# Tuning a minibinder against a CENP-V/GFA domain protein

The starting design is a 69-residue helical minibinder that rests its first and third helices against a CENP-V/GFA domain-containing protein from Alphaproteobacteria.

Target sequence, possibly one domain of the protein: MSGDSETYQGICYCGACSVSAAGKPMVMAYCHCHSCRKWHSAPVNAWCLWSADNVSLSGPTVQSDKNDESHRVSCGKCGGALVNIKPGKDIVAVYAMSLDESGLSFEPTFHIFYGERVFDMADGLPKWKTVPTSFGGDGVAMPEPDKTGWISLNTRAQG

Starting binder: GISFEEILEMVYKGIDHETMIEKYRNKGMSLEEIKEALEDLKEFVEQNEEAKKKVEEALKVVEEKIKEQ

Predicted structure:
């Protein structure tokens, strides 16, 4: 057995779909953007990137698209979110929780779209308001919050 | 600008660094902008030693080309 050949496997809520990812992910991070929050019905999205060659899906999946840049894939039976496919790219974003109980250690290194957050995370990781300028964002690094906790539900009217 | 998924894909799949650099130069990026993108990418892949090494190799090539300007 070699650590170089680990494979992580997960299933959706109902068990009808599975995802398999070979090797360690290239990136692990948090996205706070509005689209992720709406799609997942969650305050933040934990995601991982792999080469598409290393990811496989099985079962009755469905694809939900809002635009041409992001294809969100879930189980057609239970709705469990699985991956985000980037059209025309050999990279797949696997939602970290689709690999729950797989043995993958989720070790994120940064947050993106932190300016759209509803929940502060005082974890010491770099936090970008959008993304670095190199990647088309505003290049604004945001300060570490004083504490972990909700921000938008209690303070929205003060602006 | 540059998609970090695109540059990560090219670097990780082992596309020749000279070819990668010329692709982004043809899109209007300076060598300094490509270097900055690779430096940002290196931070993103910090937990993956293989990806980090590949990004560092690409950075070395870009840095040498900057010195040749």
């Amino acid at each position: 057995m070699s650590g170089d050949s680990e494979t992580y496997q997960g299933i959706c809520y109902c068990g009808a779909c599975s995802v398999s990812a070979a090797g360690k992910p290239m990136v692990m991070a948090y996205c706070h953007c509005h689209s992720c929050r709406k799609w997942h019905s969650a305050p933040v999205n934990a995601w991982c990137l792999w080469s598409a060659d290393n990811v496989s899906l099985s079962g009755p999946t469905v694809q939900s698209d809002k635009n041409d840049e992001s294809h969100r894939v879930s189980c057609g039976k239970c709705g469990g979110a699985l991956v985000n496919i980037k059209p025309g790219k050999d990279i797949v974003a696997v939602y970290a929780m689709s690999l729950d109980e797989s043995g993958l250690s989720f070790e994120p290194t940064f947050h993106i779209f932190y300016g759209e957050r509803v929940f502060d995370m005082a974890d010491g990781l770099p936090k970008w308001k959008t993304v670095p300028t190199s990647f088309g964002g505003d290049g604004v690094a945001m300060p570490e919050p004083d504490k972990t906790g909700w921000i938008s539900l209690n303070t929205r009217a003060q602006g | 600008g540059i998609s970090f998924e695109e540059i990560l894909e090219m670097v990780y799949k082992g596309i020749d660094h000279e070819t990668m650099i010329e692709k982004y130069r043809n899109k209007g990026m300076s060598l300094e902008e490509i270097k900055e993108a690779l430096e940002d990418l290196k931070e993103f892949v910090e937990q993956n030693e293989e990806a980090k090494k590949k990004v560092e190799e690409a950075l070395k090539v870009v840095e040498e080309k900057i010195k040749e300007q």

On helix 1, binder F4, L8 and Y12 cover a hydrophobic patch that includes target M26, L49 and I91, while binder K13 pairs with target D53 and D90. On helix 3, binder D40 and F44 lie against target P132 and F135. All structures and binding changes here are computed predictions, untested by experiment.

## 1. L41E

Binder L41, in helix 3, only grazes target F135. Can glutamate take its place?

Result: Predicted affinity falls sharply, and the mutant cannot be placed reliably. The leucine may support the binder's own core, where a charge would be costly.

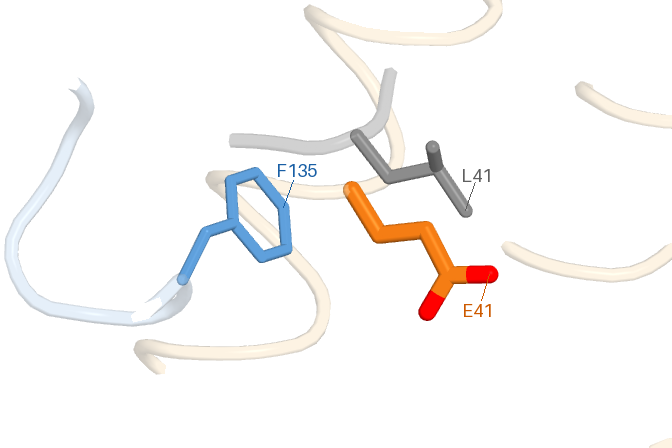
L41E laid onto the earlier design's pose near target F135, with the old side chain gray, the new one orange and target residues blue. Throughout, dashed lines are the polar contacts of just the one model drawn; the text follows the consensus of the predictions, so the two can differ.

## 2. E36F

Binder E36, also in helix 3, brushes target S134. What does an aromatic ring do here?

Result: The mutation is predicted to be very harmful. No dependable pose emerges, and the faint original contact does not explain the loss.

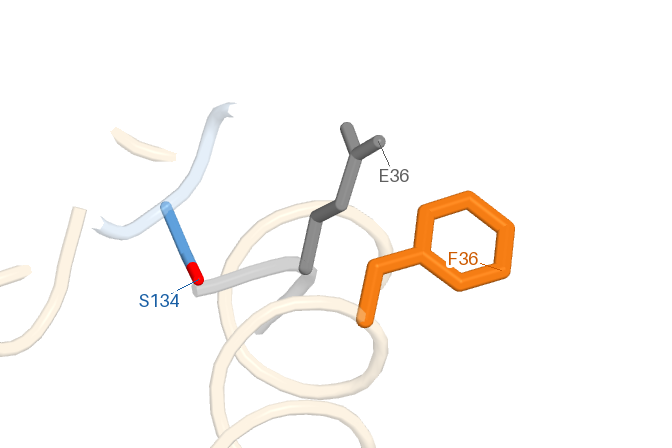
E36F beside target S134.

## 3. I2M

The backbone of binder loop residue I2 hydrogen-bonds to that of target S134. Does a switch to methionine matter?

Result: The mutant is predicted to bind more weakly, and its placement is uncertain. Branched isoleucine may help hold the backbone in shape for that bond.

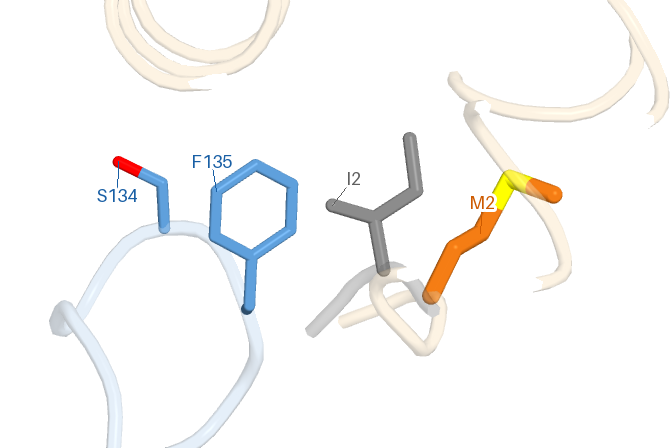
I2M with target S134 and F135.

## 4. Y12K

Binder Y12 leans on target M26 from helix 1. How does lysine compare?

Result: The predicted effect is negative, with no clear binding geometry. A flexible, charged chain probably covers methionine less well than a ring does.

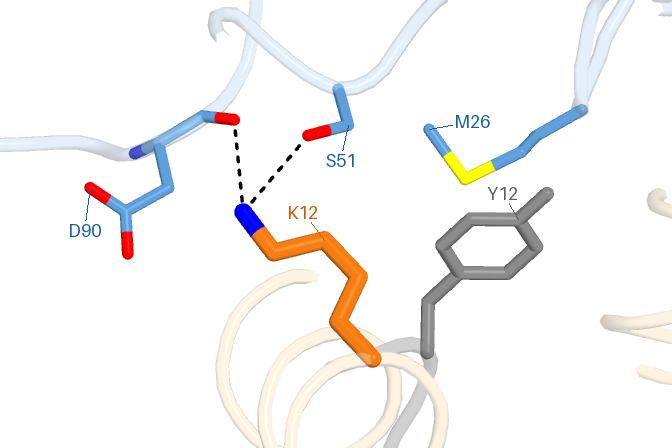
Y12K with target M26, S51 and D90.

## 5. D40G

Binder D40 hydrogen-bonds to target S134 and touches P132 and F135. What happens when its side chain is removed?

Result: Predicted affinity falls steeply, leaving no trustworthy pose. Glycine cannot supply side-chain contacts and may also loosen helix 3.

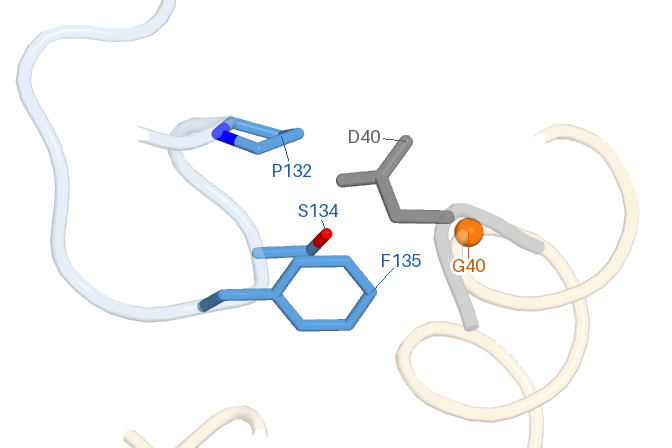
D40G with target P132, S134 and F135.

## 6. I2Y

Would tyrosine suit binder position 2, where isoleucine makes the backbone bond to target S134?

Result: This mutation is predicted to be harmful, and the pose is unresolved. Both tyrosine and methionine lack isoleucine's branch next to the backbone, which may be what counts.

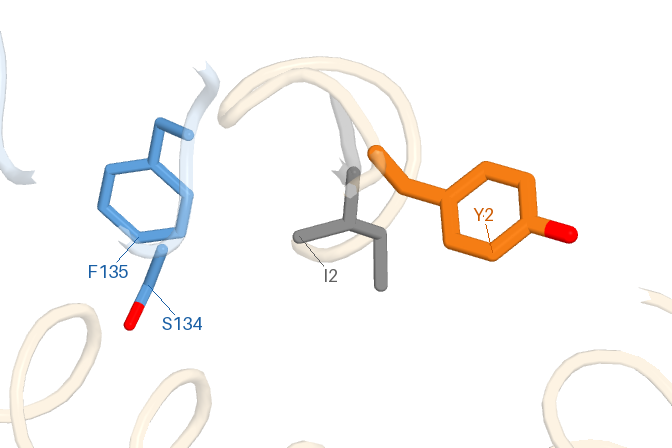
I2Y with target S134 and F135.

## 7. E5K

Binder E5, in helix 1, lies against target K89. What does reversing its charge do?

Result: Weaker binding is predicted, without a reliable placement. Repulsion between the lysines is a plausible cause. The starting design is still the running best.

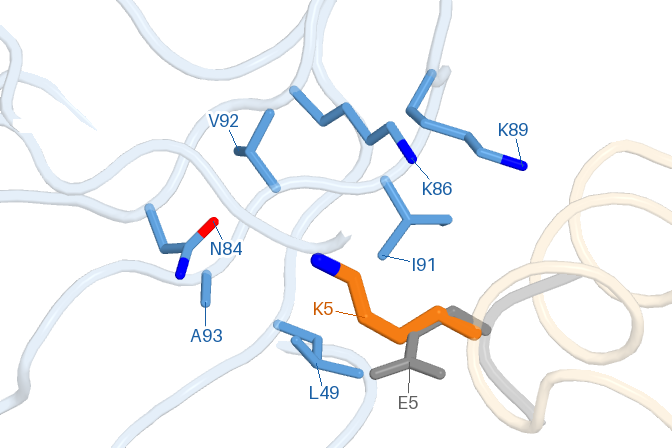
E5K among target residues including K86, K89 and I91.

## 8. E46K

Binder E46, in the loop after helix 3, has only a glancing contact with target T109. How does a charge reversal fare here?

Result: The mutant is predicted to bind more tightly and becomes the running best. K46 settles against target T109, probably using the long hydrocarbon stretch of its side chain.

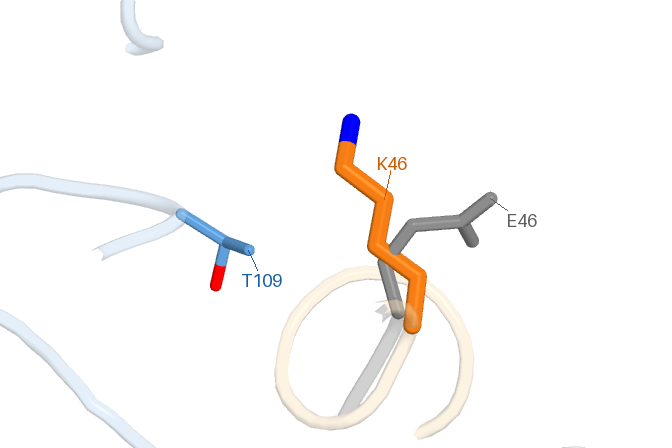
E46K beside target T109.

## 9. Q47N

In the running best, binder loop residue Q47 also rests on target T109. What if its side chain is one carbon shorter?

Result: Predicted affinity rises, and Q47N is carried forward. N47 retains the contact and adds a hydrogen bond to the backbone of target E107, suggesting that the shorter reach positions the amide better.

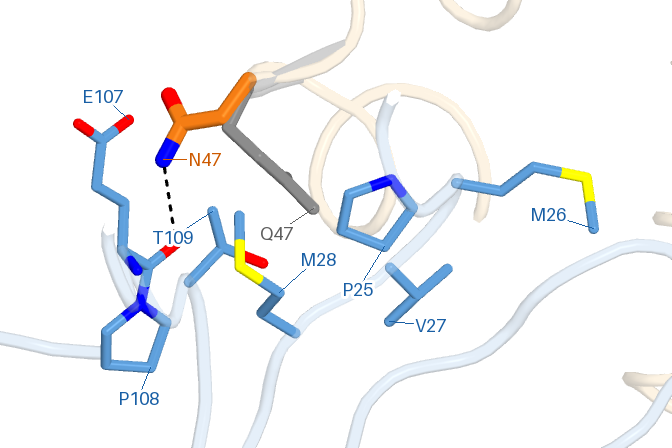
Q47N with target residues including E107, P108 and T109.

## 10. E9M

Binder E9, in helix 1, touches target D90 and I91 and hydrogen-bonds to the D90 backbone, with the two acids close together. What comes of exchanging it for methionine?

Result: The predicted effect is positive, so E9M joins the running best. M9 gives up the hydrogen bond but contacts target M26 and S51 as well as D90 and I91. Broader packing and relief of charge repulsion probably outweigh the lost bond.

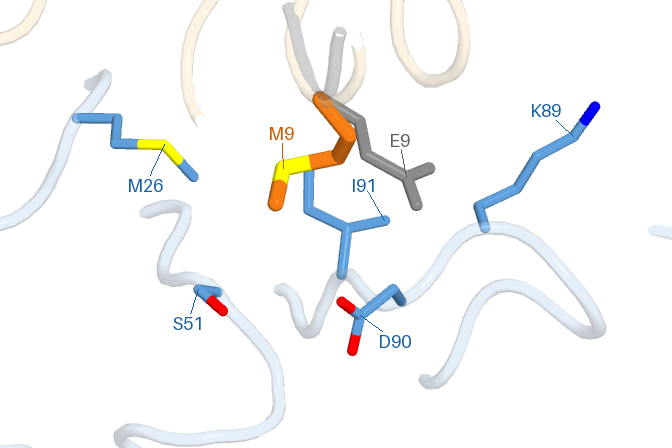
E9M with target M26, S51, K89, D90 and I91.

## 11. E5Q

Binder E5 now forms a salt bridge with target K86 and touches K89 and I91. Can neutral glutamine stand in?

Result: Predicted affinity is about the same, and E5 stays. Q5 keeps only the contact with target I91. Together with E5K, this suggests that avoiding a positive charge matters more than making the salt bridge.

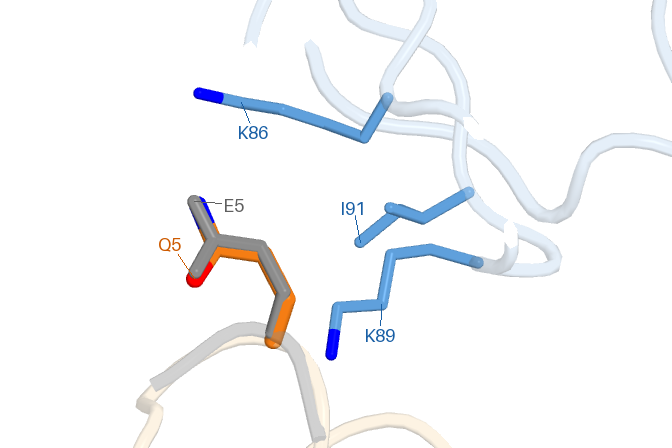
E5Q with target K86, K89 and I91.

## 12. S3W

Binder S3, just before helix 1, skims target K89. What does the much larger tryptophan do?

Result: The mutant is predicted to bind more weakly and is set aside. W3 makes the same marginal contact, so the interface offers no explanation. Serine may serve to cap the binder's helix.

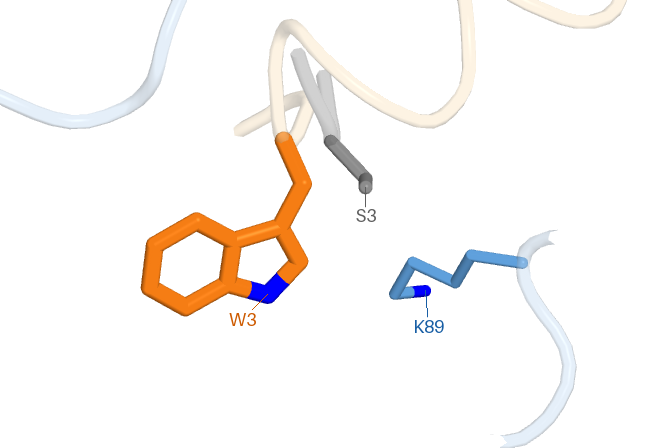
S3W beside target K89.

## 13. N48D

Binder loop residue N48 hydrogen-bonds to the backbone of target K24 and P25 and touches M26. Is the similarly shaped aspartate interchangeable with it?

Result: The predicted effect is strongly negative, and N48 stays. D48 loses both bonds and scarcely reaches target P25 and M26. The likely reason is that an amide can donate hydrogen bonds to backbone carbonyls, whereas a carboxylate cannot.

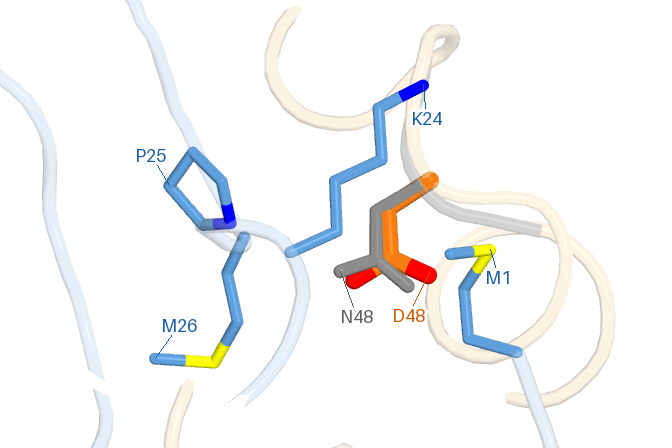
N48D with target M1, K24, P25 and M26.

## 14. A51L

Binder A51, in helix 4, has no consistent contact with the target. Does leucine make a difference?

Result: The mutation is predicted to be helpful and is kept. L51 reaches target M26, probably extending the hydrophobic cover over it. Shifts elsewhere may contribute: binder Y12 gains contact with target S51 and a hydrogen bond to N54, and the backbone of binder N47 bonds to target K24. Binder N48, meanwhile, loses its bond to target K24 and its contact with M26.

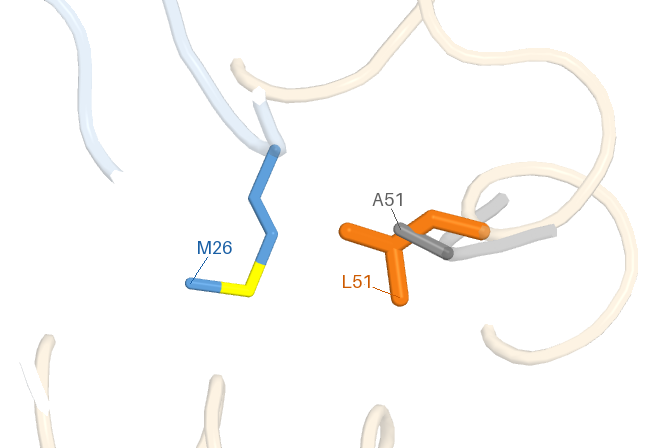
A51L beside target M26.

## 15. F44R

Binder F44 nestles against target F110, P132 and F135, while its backbone hydrogen-bonds to T109. Can arginine fill this role?

Result: Predicted affinity falls, so F44 remains. R44 keeps the backbone bond and both phenylalanine contacts but loses target P132, and binder N47 loses its bond to target K24. This nonpolar patch seems to prefer an uncharged ring.

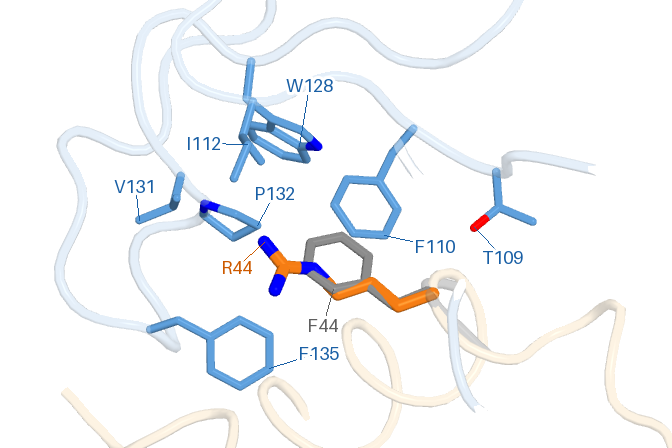
F44R with target residues including T109, F110, P132 and F135.

## 16. V45A

Binder V45, at the end of helix 3, lightly touches target M26 and V27. What if it shrinks to alanine?

Result: The mutation is predicted to be harmless but brings no gain, and V45 stays. A45 makes the same faint contacts, so valine's extra methyl groups apparently add little.

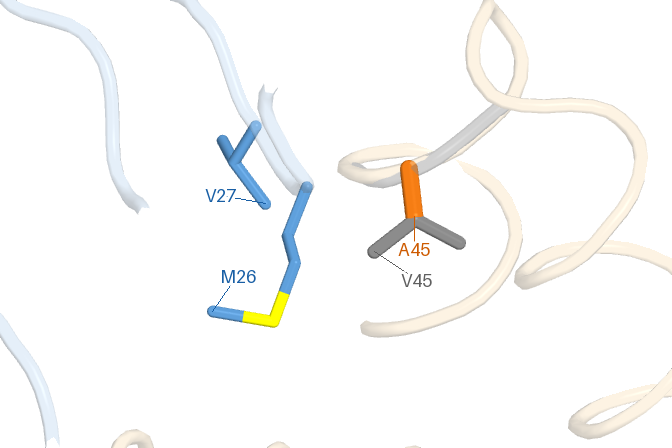
V45A with target M26 and V27.

## 17. L8M

Binder L8 presses on target M26 from helix 1. How does the more flexible methionine fare?

Result: Predicted binding is essentially unchanged, and L8 is retained. M8 touches target V27 and I91 in addition to M26, a reminder that extra contacts need not improve a design.

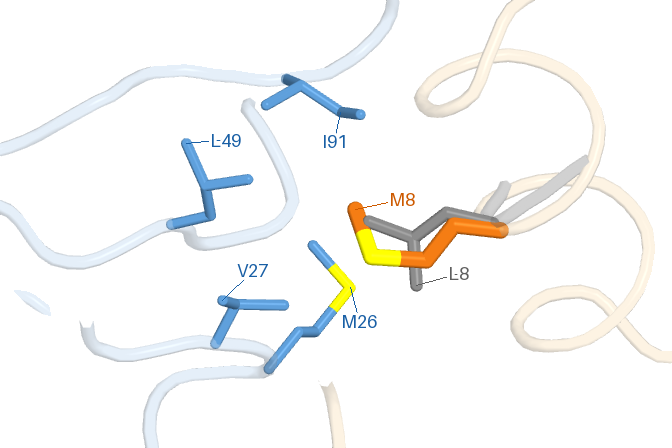
L8M with target M26, V27, L49 and I91.

## 18. L8R

What if binder L8, still against target M26, becomes arginine instead?

Result: The mutant is predicted to bind far more weakly and is dropped. R8 still touches target M26 and forms a salt bridge with D90. However, binder M9 loses target S51, and binder N47 loses its links to target K24 and T109. Accommodating a charge in this hydrophobic patch probably pulls the binder out of position.

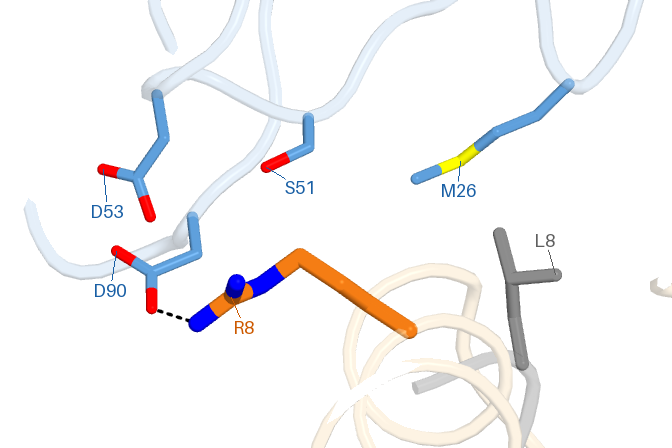
L8R with target M26, S51, D53 and D90, the old binder laid onto the new pose.

## 19. L51I

Binder L51 sits against target M26. Does moving its branch point, as isoleucine does, matter?

Result: The predicted effect is neutral, and L51 stays. I51 also contacts target M26, so hydrophobic reach beyond alanine seems more important than exact shape.

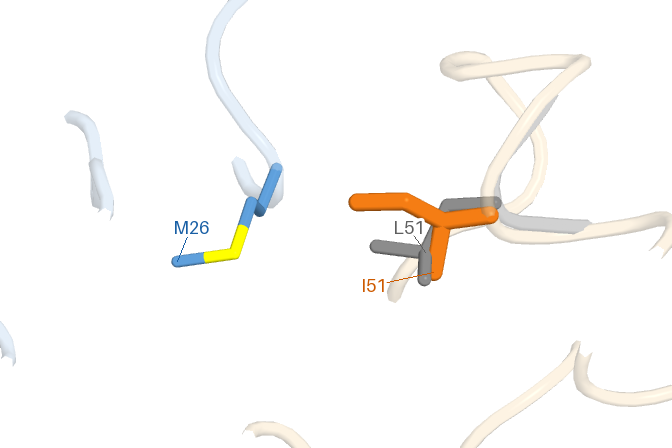
L51I beside target M26.

## The overall best design

The best design carries E9M, E46K, Q47N and A51L. It is predicted to bind far more tightly than the start, with a confidently modelled interface.

Final binder: GISFEEILMMVYKGIDHETMIEKYRNKGMSLEEIKEALEDLKEFVKNNEELKKKVEEALKVVEEKIKEQ

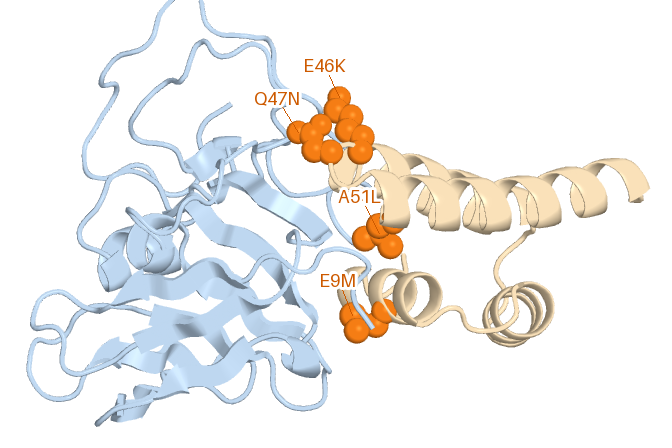
The final complex, with the target pale blue, the binder pale orange and the side chains that differ from the start as orange spheres.

## What this target wants from a binder

The predictions favor surrounding target M26 with uncharged, largely hydrophobic side chains: leucine or methionine at binder position 8, methionine at 9, tyrosine at 12, and leucine or isoleucine at 51. At the second patch, around target P132 and F135, they favor an aromatic ring at binder position 44, a hydrogen-bonding aspartate at 40 and isoleucine at 2.

In the binder loop after helix 3, the preferred residues are lysine at 46, against target T109, and asparagines at 47 and 48, whose amides can bond to the target's backbone. Binder position 5 accepts glutamate or glutamine, and 45 accepts valine or alanine.

The predictions argue against positive charge at binder positions 5, 8, 12 and 44, acids at 41 and 48, glycine at 40, and large aromatics at 3 and 36. Even residues that hardly meet the target deserve care, since they may hold the binder in shape.